# Designing a minibinder against bacterial spermidine acetyltransferase

How can a small protein cover a surface that mixes exposed backbone, hydrophobic side chains and positive charge? That is the problem at this site on bacterial spermidine acetyltransferase. Burying nonpolar surface generally pays, but polar groups that lose their water need new partners. All structures and effects described here come from computation, not from experiment.

Target sequence: MVTLIDINKDNWEICAELSVSDVQAQFIASNLYSIAEVQFLPSFKLKGISYNNELAGMVMYGIDPDDGNYWIYRFMIDVFFQGKGIGKQAMALVIDDIKANNHQHIPLLIVGYHQDNKLAHYFYQRSGFNFQRVADWGENIAQLQLV

Starting binder, 73 residues: MTQEERIEEIVGRVAEELKDDENAMSKEELLSIGKAGANFDFDQEDINDLISILKEEDEPRDRSLIRFLELMR

Predicted starting complex, target first:
């Protein structure tokens, strides 16, 4: 069972210790950095991804202060979790949470991912995102209509 | 065996199977893609759908990724 949970005084260290592969560490800020960063982004949430009552991942999302769209800044499942389909279940929960709280009727949810990350491309495509462009800094940009 | 160790083993097998294919991804490139993909925790249905999409696109360099996904199933 996959759920989104709050990160709090009892679990933030466990969240910070979750691991990505050495390859992904080149592309994603550490969870500790994200826990600190979210304190300065008032429209953002940082949530734990729980699988069968174990903290299995982290996601950070909210309204970007520069462009006014929703963004997912960070999404990770710990490297030691097995092929249970946690990623797609967690992403569906995130999209549902955004839609439920979108009282401002913001039309778009945006993600960026490295051009070399071909599996990320298909993951986001299957989650309902559509590729739009390559950003000036080199990432693929994809968007999902929140309507 | 950790998921990373399994990915490394399968990448090595794909590199050996496709060593004479000039269009194949390098071992380093395939390893990068495979390890990056682990963070999404795909299930078997997702893997099968990805294989089908890649086969329909029929790009020669994707043979490496298709074979990797087949062995990960």
């Amino acid at each position: 069972m996959v759920t989104l949970i709050d990160i709090n005084k009892d679990n933030w260290e466990i969240c910070a210790e979750l691991s990505v592969s050495d390859v992904q560490a080149q592309f994603i800020a550490s969870n500790l950095y994200s826990i600190a960063e979210v304190q300065f982004l008032p429209s953002f949430k940082l949530k734990g991804i729980s699988y069968n009552n174990e903290l299995a991942g982290m996601v950070m999302y909210g309204i970007d202060p520069d462009d006014g769209n929703y963004w997912i800044y960070r999404f990770m499942i710990d490297v030691f979790f097995q092929g249970k389909g946690i990623g797609k279940q967690a992403m569906a929960l995130v999209i549902d949470d955004i839609k439920a709280n979108n009282h401002q009727h913001i039309p778009l949810l945006i993600v960026g991912y490295h051009q070399d990350n071909k599996l990320a491309h298909y993951f986001y495509q299957r989650s309902g995102f559509n590729f739009q462009r390559v950003a000036d800094w080199g990432e693929n940009i994809a968007q999902l209509q929140l309507v | 065996m950790t998921q990373e160790e399994r990915i490394e083993e399968i990448v090595g097998r794909v590199a050996e199977e496709l060593k004479d294919d000039e269009n194949a991804m390098s071992k380093e490139e395939l390893l990068s893609i495979g390890k990056a993909g682990a963070n999404f925790d795909f299930d078997q249905e997702d893997i099968n759908d990805l294989i089908s999409i890649l086969k329909e696109e029929d790009e020669p360099r994707d043979r490496s990724l298709i074979r990797f996904l087949e062995l990960m199933r």

At the start, the end of the binder's helix 2 and the following loop meet the target's Q82–G85 loop and a hydrophobic pocket around F75 and F123. Binder helices 3 and 4 lie against the target helix carrying K118, L119, Y122 and R126. Each trial edits the best design so far, called the incumbent, and is compared with it.

## Trial 1: E4Q and L65S

Binder E4, in helix 1, sits near the similarly charged target D22, while L65, in helix 4, rests on target K118 and L119. Computed binding goes down sharply, and the variant cannot be placed reliably. Easing a repulsion should cost little, so the lost leucine contact is the likelier cause.

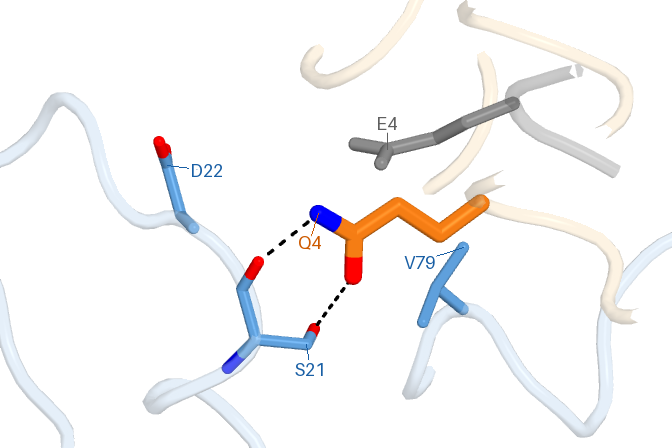
E4Q near target S21, D22 and V79, with the old side chain gray, the new one orange and target residues blue. Dashes in these pictures mark polar contacts in a single prediction; the description keeps to bonds found in a majority of the models.

## Trial 2: S32N and F42L

In the binder, S32 of helix 2 grazes target V23, and loop residue F42 lies against target L119 and F123. Computed binding is essentially unchanged, so the incumbent stays. N32 makes fuller contact with V23, whereas L42 keeps F123 but loses L119. Small gains and losses may cancel.

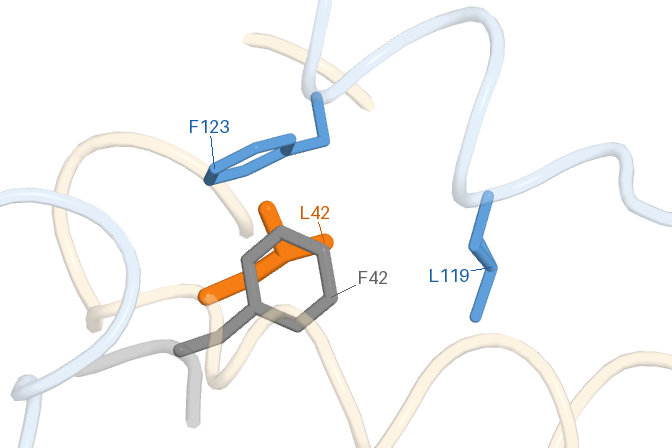
F42L beside target L119 and F123.

## Trial 3: F40M and D41P

Binder F40, ending helix 2, occupies the pocket of target F75, A120, F123 and Y124. Its loop neighbor D41 hydrogen-bonds to the target backbone from G83 to I86. The pair is computed to be strongly unfavorable, with no dependable binding geometry. Proline has neither a carboxylate nor a backbone NH, so it probably dismantles that network, though methionine may contribute.

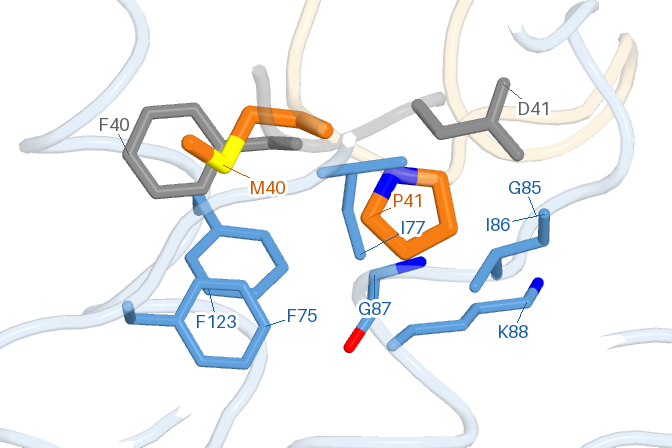
D41P and F40M overlaid on the incumbent's pose, with target F75, I77, G85, I86 and F123.

## Trial 4: Q3K and F40N

Binder Q3, in helix 1, brushes target V79 and F81, and F40 fills the hydrophobic pocket. Computed binding drops steeply, and the model settles on no clear complex. A plausible cause is the cost of burying asparagine's polar amide among nonpolar side chains.

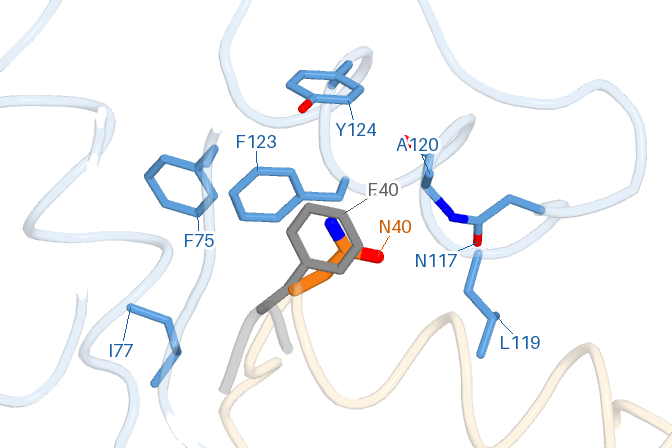
F40N among target F75, A120, F123 and Y124.

## Trial 5: Q3F and L54R

Binder Q3 has only its glancing contacts, while L54, in helix 3, leans on target Y122. These edits are computed to be unfavorable. F3 reaches target Q82 and G83, but R54 finds no lasting partner. Losing nonpolar contact with the tyrosine ring may outweigh the gain at the edge.

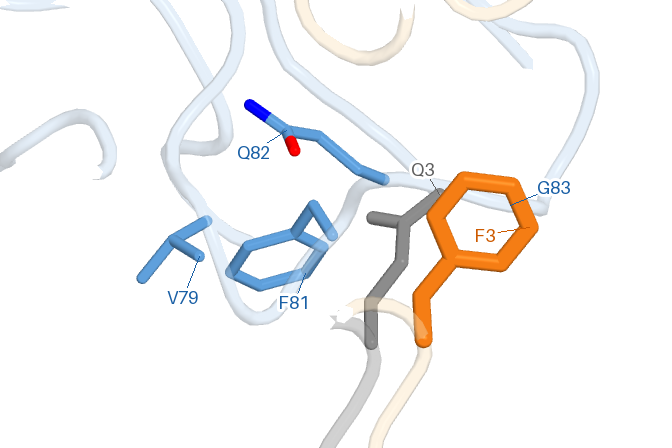
Q3F near target V79, F81, Q82 and G83.

## Trial 6: D43S and L50N

Binder loop residue D43 touches target G85 and forms a salt bridge with K88. In binder helix 3, L50 contacts target Y122. Computed binding goes up greatly, and both edits enter the incumbent.

N50 keeps Y122, adds target L119 and hydrogen-bonds to target R126, while binder E57 gains a salt bridge to target K118. An amide plausibly suits this partly charged surface better than leucine. S43 gives up the K88 bridge but may relieve crowding among the binder's nearby acids.

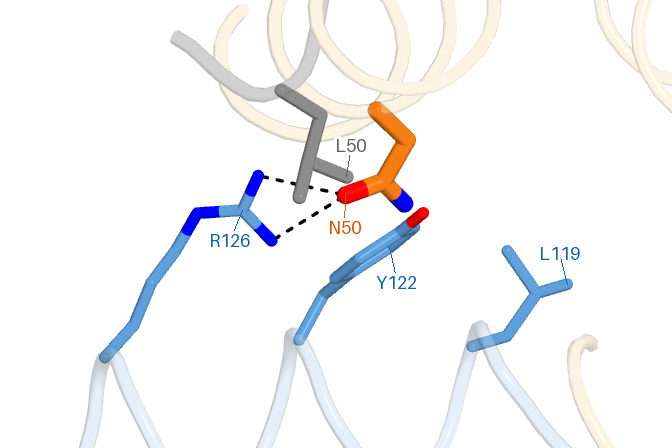
L50N beside target L119, Y122 and R126.

## Trial 7: N23D and N50L

Binder N23 lies in a loop without stable target contact, whereas N50 engages target L119, Y122 and R126. The result is a large fall in computed binding. D23 stays off the interface, and L50 touches only Y122. This suggests that asparagine supplied much of the previous gain, although an effect of N23D cannot be excluded.

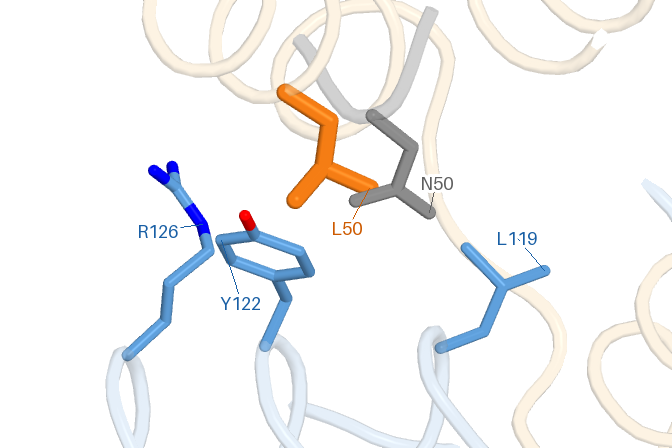
N50L beside target L119, Y122 and R126.

## Trial 8: E4R and D41F

Binder E4 now skims target V79, and D41 holds the backbone of target G83 to I86. This combination is computed to be highly unfavorable, and no trustworthy pose emerges. A phenyl ring cannot replace the carboxylate's hydrogen bonds and is probably too large for the loop.

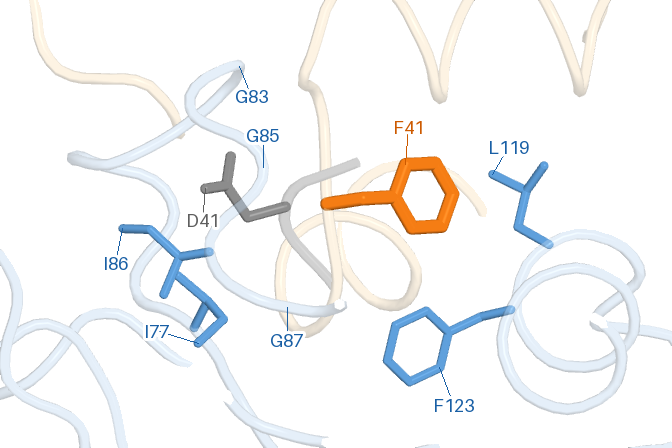
D41F overlaid on the incumbent's pose, with target I77, G83, G85, I86 and G87.

## Trial 9: E28D and F40L

Both positions belong to binder helix 2. E28 has no persistent target contact, while F40 sits in the pocket and makes a backbone hydrogen bond with target G87. The pair is computed to be favorable, and both edits are carried forward.

D28 remains unengaged. L40 keeps target F75, A120 and F123 but loses Y124 and the G87 bond, while binder N39 gains a hydrogen bond to the backbone of target I77. The smaller hydrophobe may let this segment seat better, though it is not tested alone.

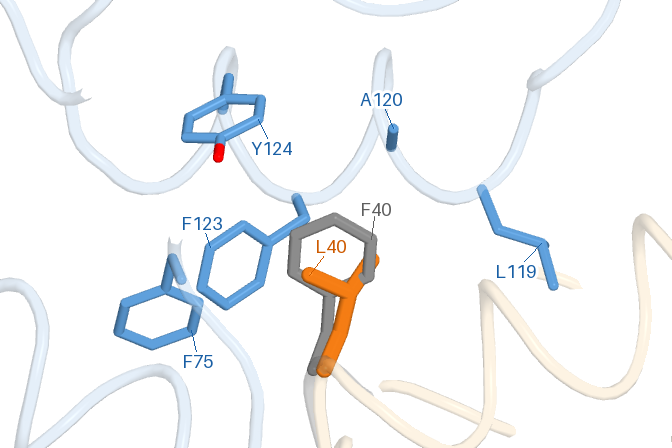
F40L among target F75, L119, A120, F123 and Y124.

## Trial 10: I7W and N50Y

Binder I7, in helix 1, rests on target V79, and N50 bonds to target R126. Computed binding goes far down, leaving the binder's placement uncertain. Both replacements are bulky aromatics, and either could crowd the interface.

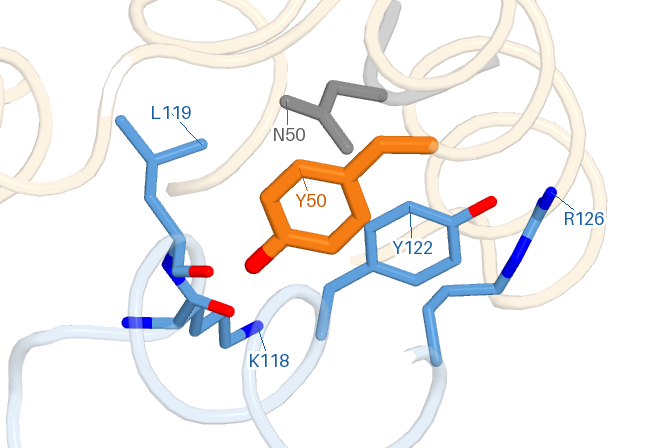
N50Y near target K118, L119, Y122 and R126.

## Trial 11: E4R and S43D

Binder E4 lightly touches target V20 and V79, as S43 does target G83 and G85. Together the edits are computed to be very unfavorable. R4 contacts V79 and D43 regains the salt bridge with target K88, but binder Q3, N39 and D41 lose hydrogen bonds to target Q82, I77 and G85, respectively. The added salt bridge apparently cannot compensate for a disturbed fit along the loop.

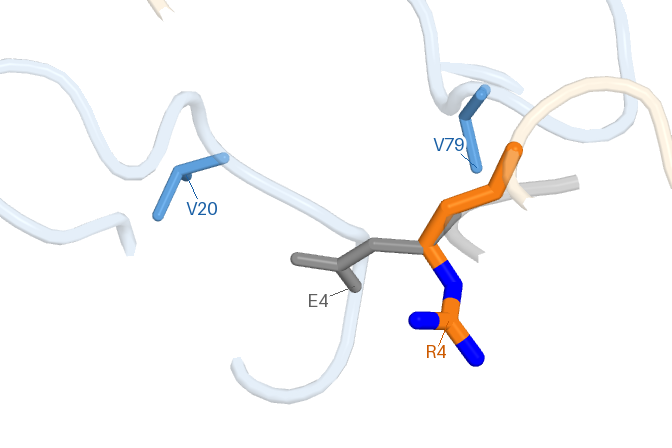
E4R near target V20 and V79.

## Trial 12: A36H and A38V

In binder helix 2, A36 just reaches target N117, and A38 lies against target V79. Computed binding falls substantially. H36 now meets target F27, and V38 shifts to target Q82. These contacts do not explain so large a loss.

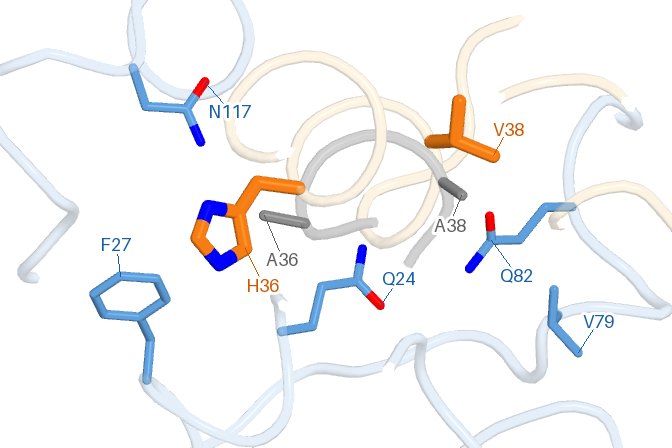
A36H and A38V with target Q24, F27, V79, Q82 and N117.

## Trial 13: R6N and D41I

Binder R6, in helix 1, grazes target Q82, while D41 bonds to the target loop's backbone. A steep decline in computed binding follows, with no well-defined complex. Like proline and phenylalanine, isoleucine offers no side-chain acceptor for backbone NH groups, which is the likely common cause.

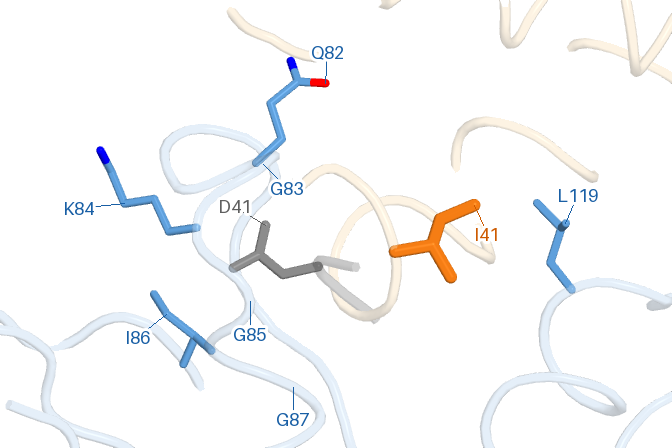
D41I overlaid on the incumbent's pose, with target Q82 through G87 and L119.

## Trial 14: Q3R and N50L

Binder Q3 now contacts target V79 and F80 and hydrogen-bonds to Q82, and N50 retains its bond to target R126. The edits are computed to be strongly unfavorable, and the pose is unresolved. Leucine cannot accept arginine's hydrogen bond, which echoes trial 7, but R3 may share the blame.

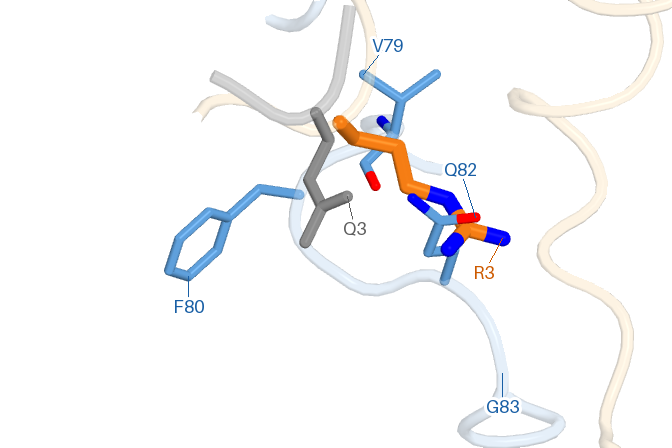
Q3R overlaid on the incumbent's pose, with target V79, F80, Q82 and G83.

## Trial 15: I7F and G37I

Binder I7 touches target V79, and G37, in helix 2, passes close to target L119. Computed binding goes down heavily, and no reliable arrangement is found. Glycine allows a close approach that isoleucine might block, and the larger F7 could also interfere.

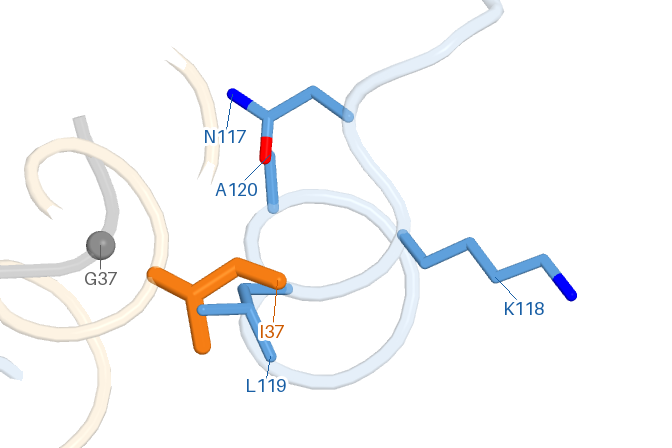
G37I overlaid on the incumbent's pose, with target N117, K118, L119 and A120.

## Trial 16: Q3P and D62W

Binder Q3 hydrogen-bonds to target Q82, and D62, in helix 4, forms a salt bridge with target K118. Computed binding goes down. P3 still touches target V79 and F80, and W62 still touches K118, but both polar interactions disappear. Nonpolar contact alone seems an inadequate substitute.

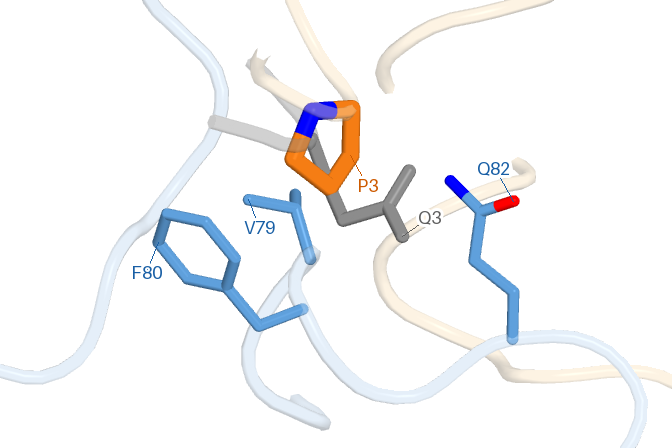
Q3P beside target V79, F80 and Q82.

## Trial 17: L40F and N50W

Binder L40 occupies the pocket, and N50 sits among target L119, Y122 and R126. This pair is computed to be very unfavorable, with no convincing bound structure. Earlier incumbents accommodate F40, so suspicion falls mainly on tryptophan's bulk and the loss of the amide.

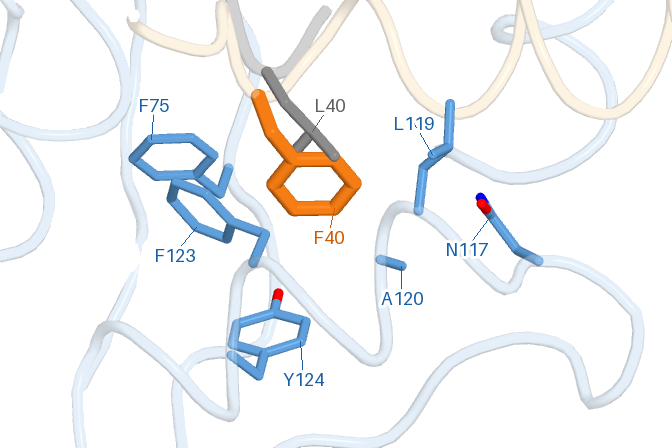
L40F overlaid on the incumbent's pose, with target F75, A120, F123 and Y124.

## Trial 18: E57Q and L65R

Binder E57, in helix 3, pairs with target K118 and hydrogen-bonds to Y122, while binder L65 covers target L119. Computed binding drops sharply, and the binder's position becomes unclear. Removing an acid and adding a base near K118 probably spoils the charge match, and arginine is a poor partner for L119.

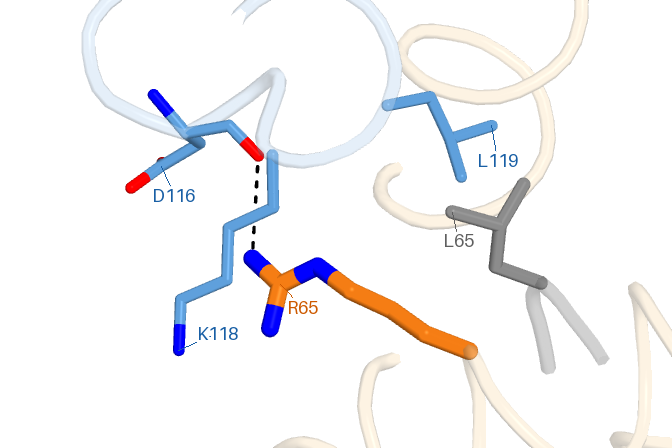
L65R near target D116, K118 and L119.

## The best design

The final incumbent carries D43S and L50N from trial 6, plus E28D and F40L from trial 9. Its computed binding is far better than the starting design's, and its interface is predicted with confidence.

Final sequence: MTQEERIEEIVGRVAEELKDDENAMSKDELLSIGKAGANLDFSQEDINDNISILKEEDEPRDRSLIRFLELMR

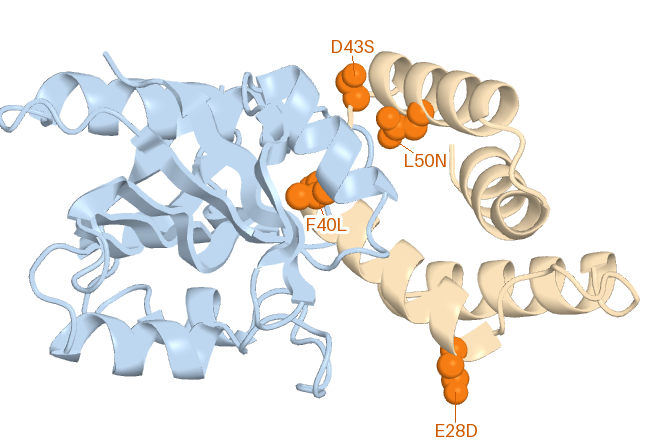
The final complex, with the target pale blue, the binder pale orange and side chains that differ from the start as orange spheres.

## What this target wants

Because the edits come in pairs, preferences at single positions are inferences. At the center, the predictions favor binder D41 as a compact acceptor for the backbone of target G83 to I86, with binder N39 bonding to target I77. Between them, position 40 needs a hydrophobe for target F75, A120 and F123, with leucine apparently preferred to phenylalanine. Position 42 seems to accept either, and serine is favored over aspartate at 43.

Along the target helix, the predictions favor a small amide at binder position 50, facing target R126. Binder I53 and L54 cover target Y122, while binder L65 and L69 cover target L119. Acids complete the match: binder D46 for target K88 and R126, and binder E57 and D62 for target K118. At the other edge, binder Q3 offers an amide to target Q82.

The predictions argue against nonpolar replacements at binder position 41, leucine or aromatics at 50, and polar or charged side chains at 40, 54 and 65. More tentatively, they also discourage added bulk at 7 and at 36 to 38.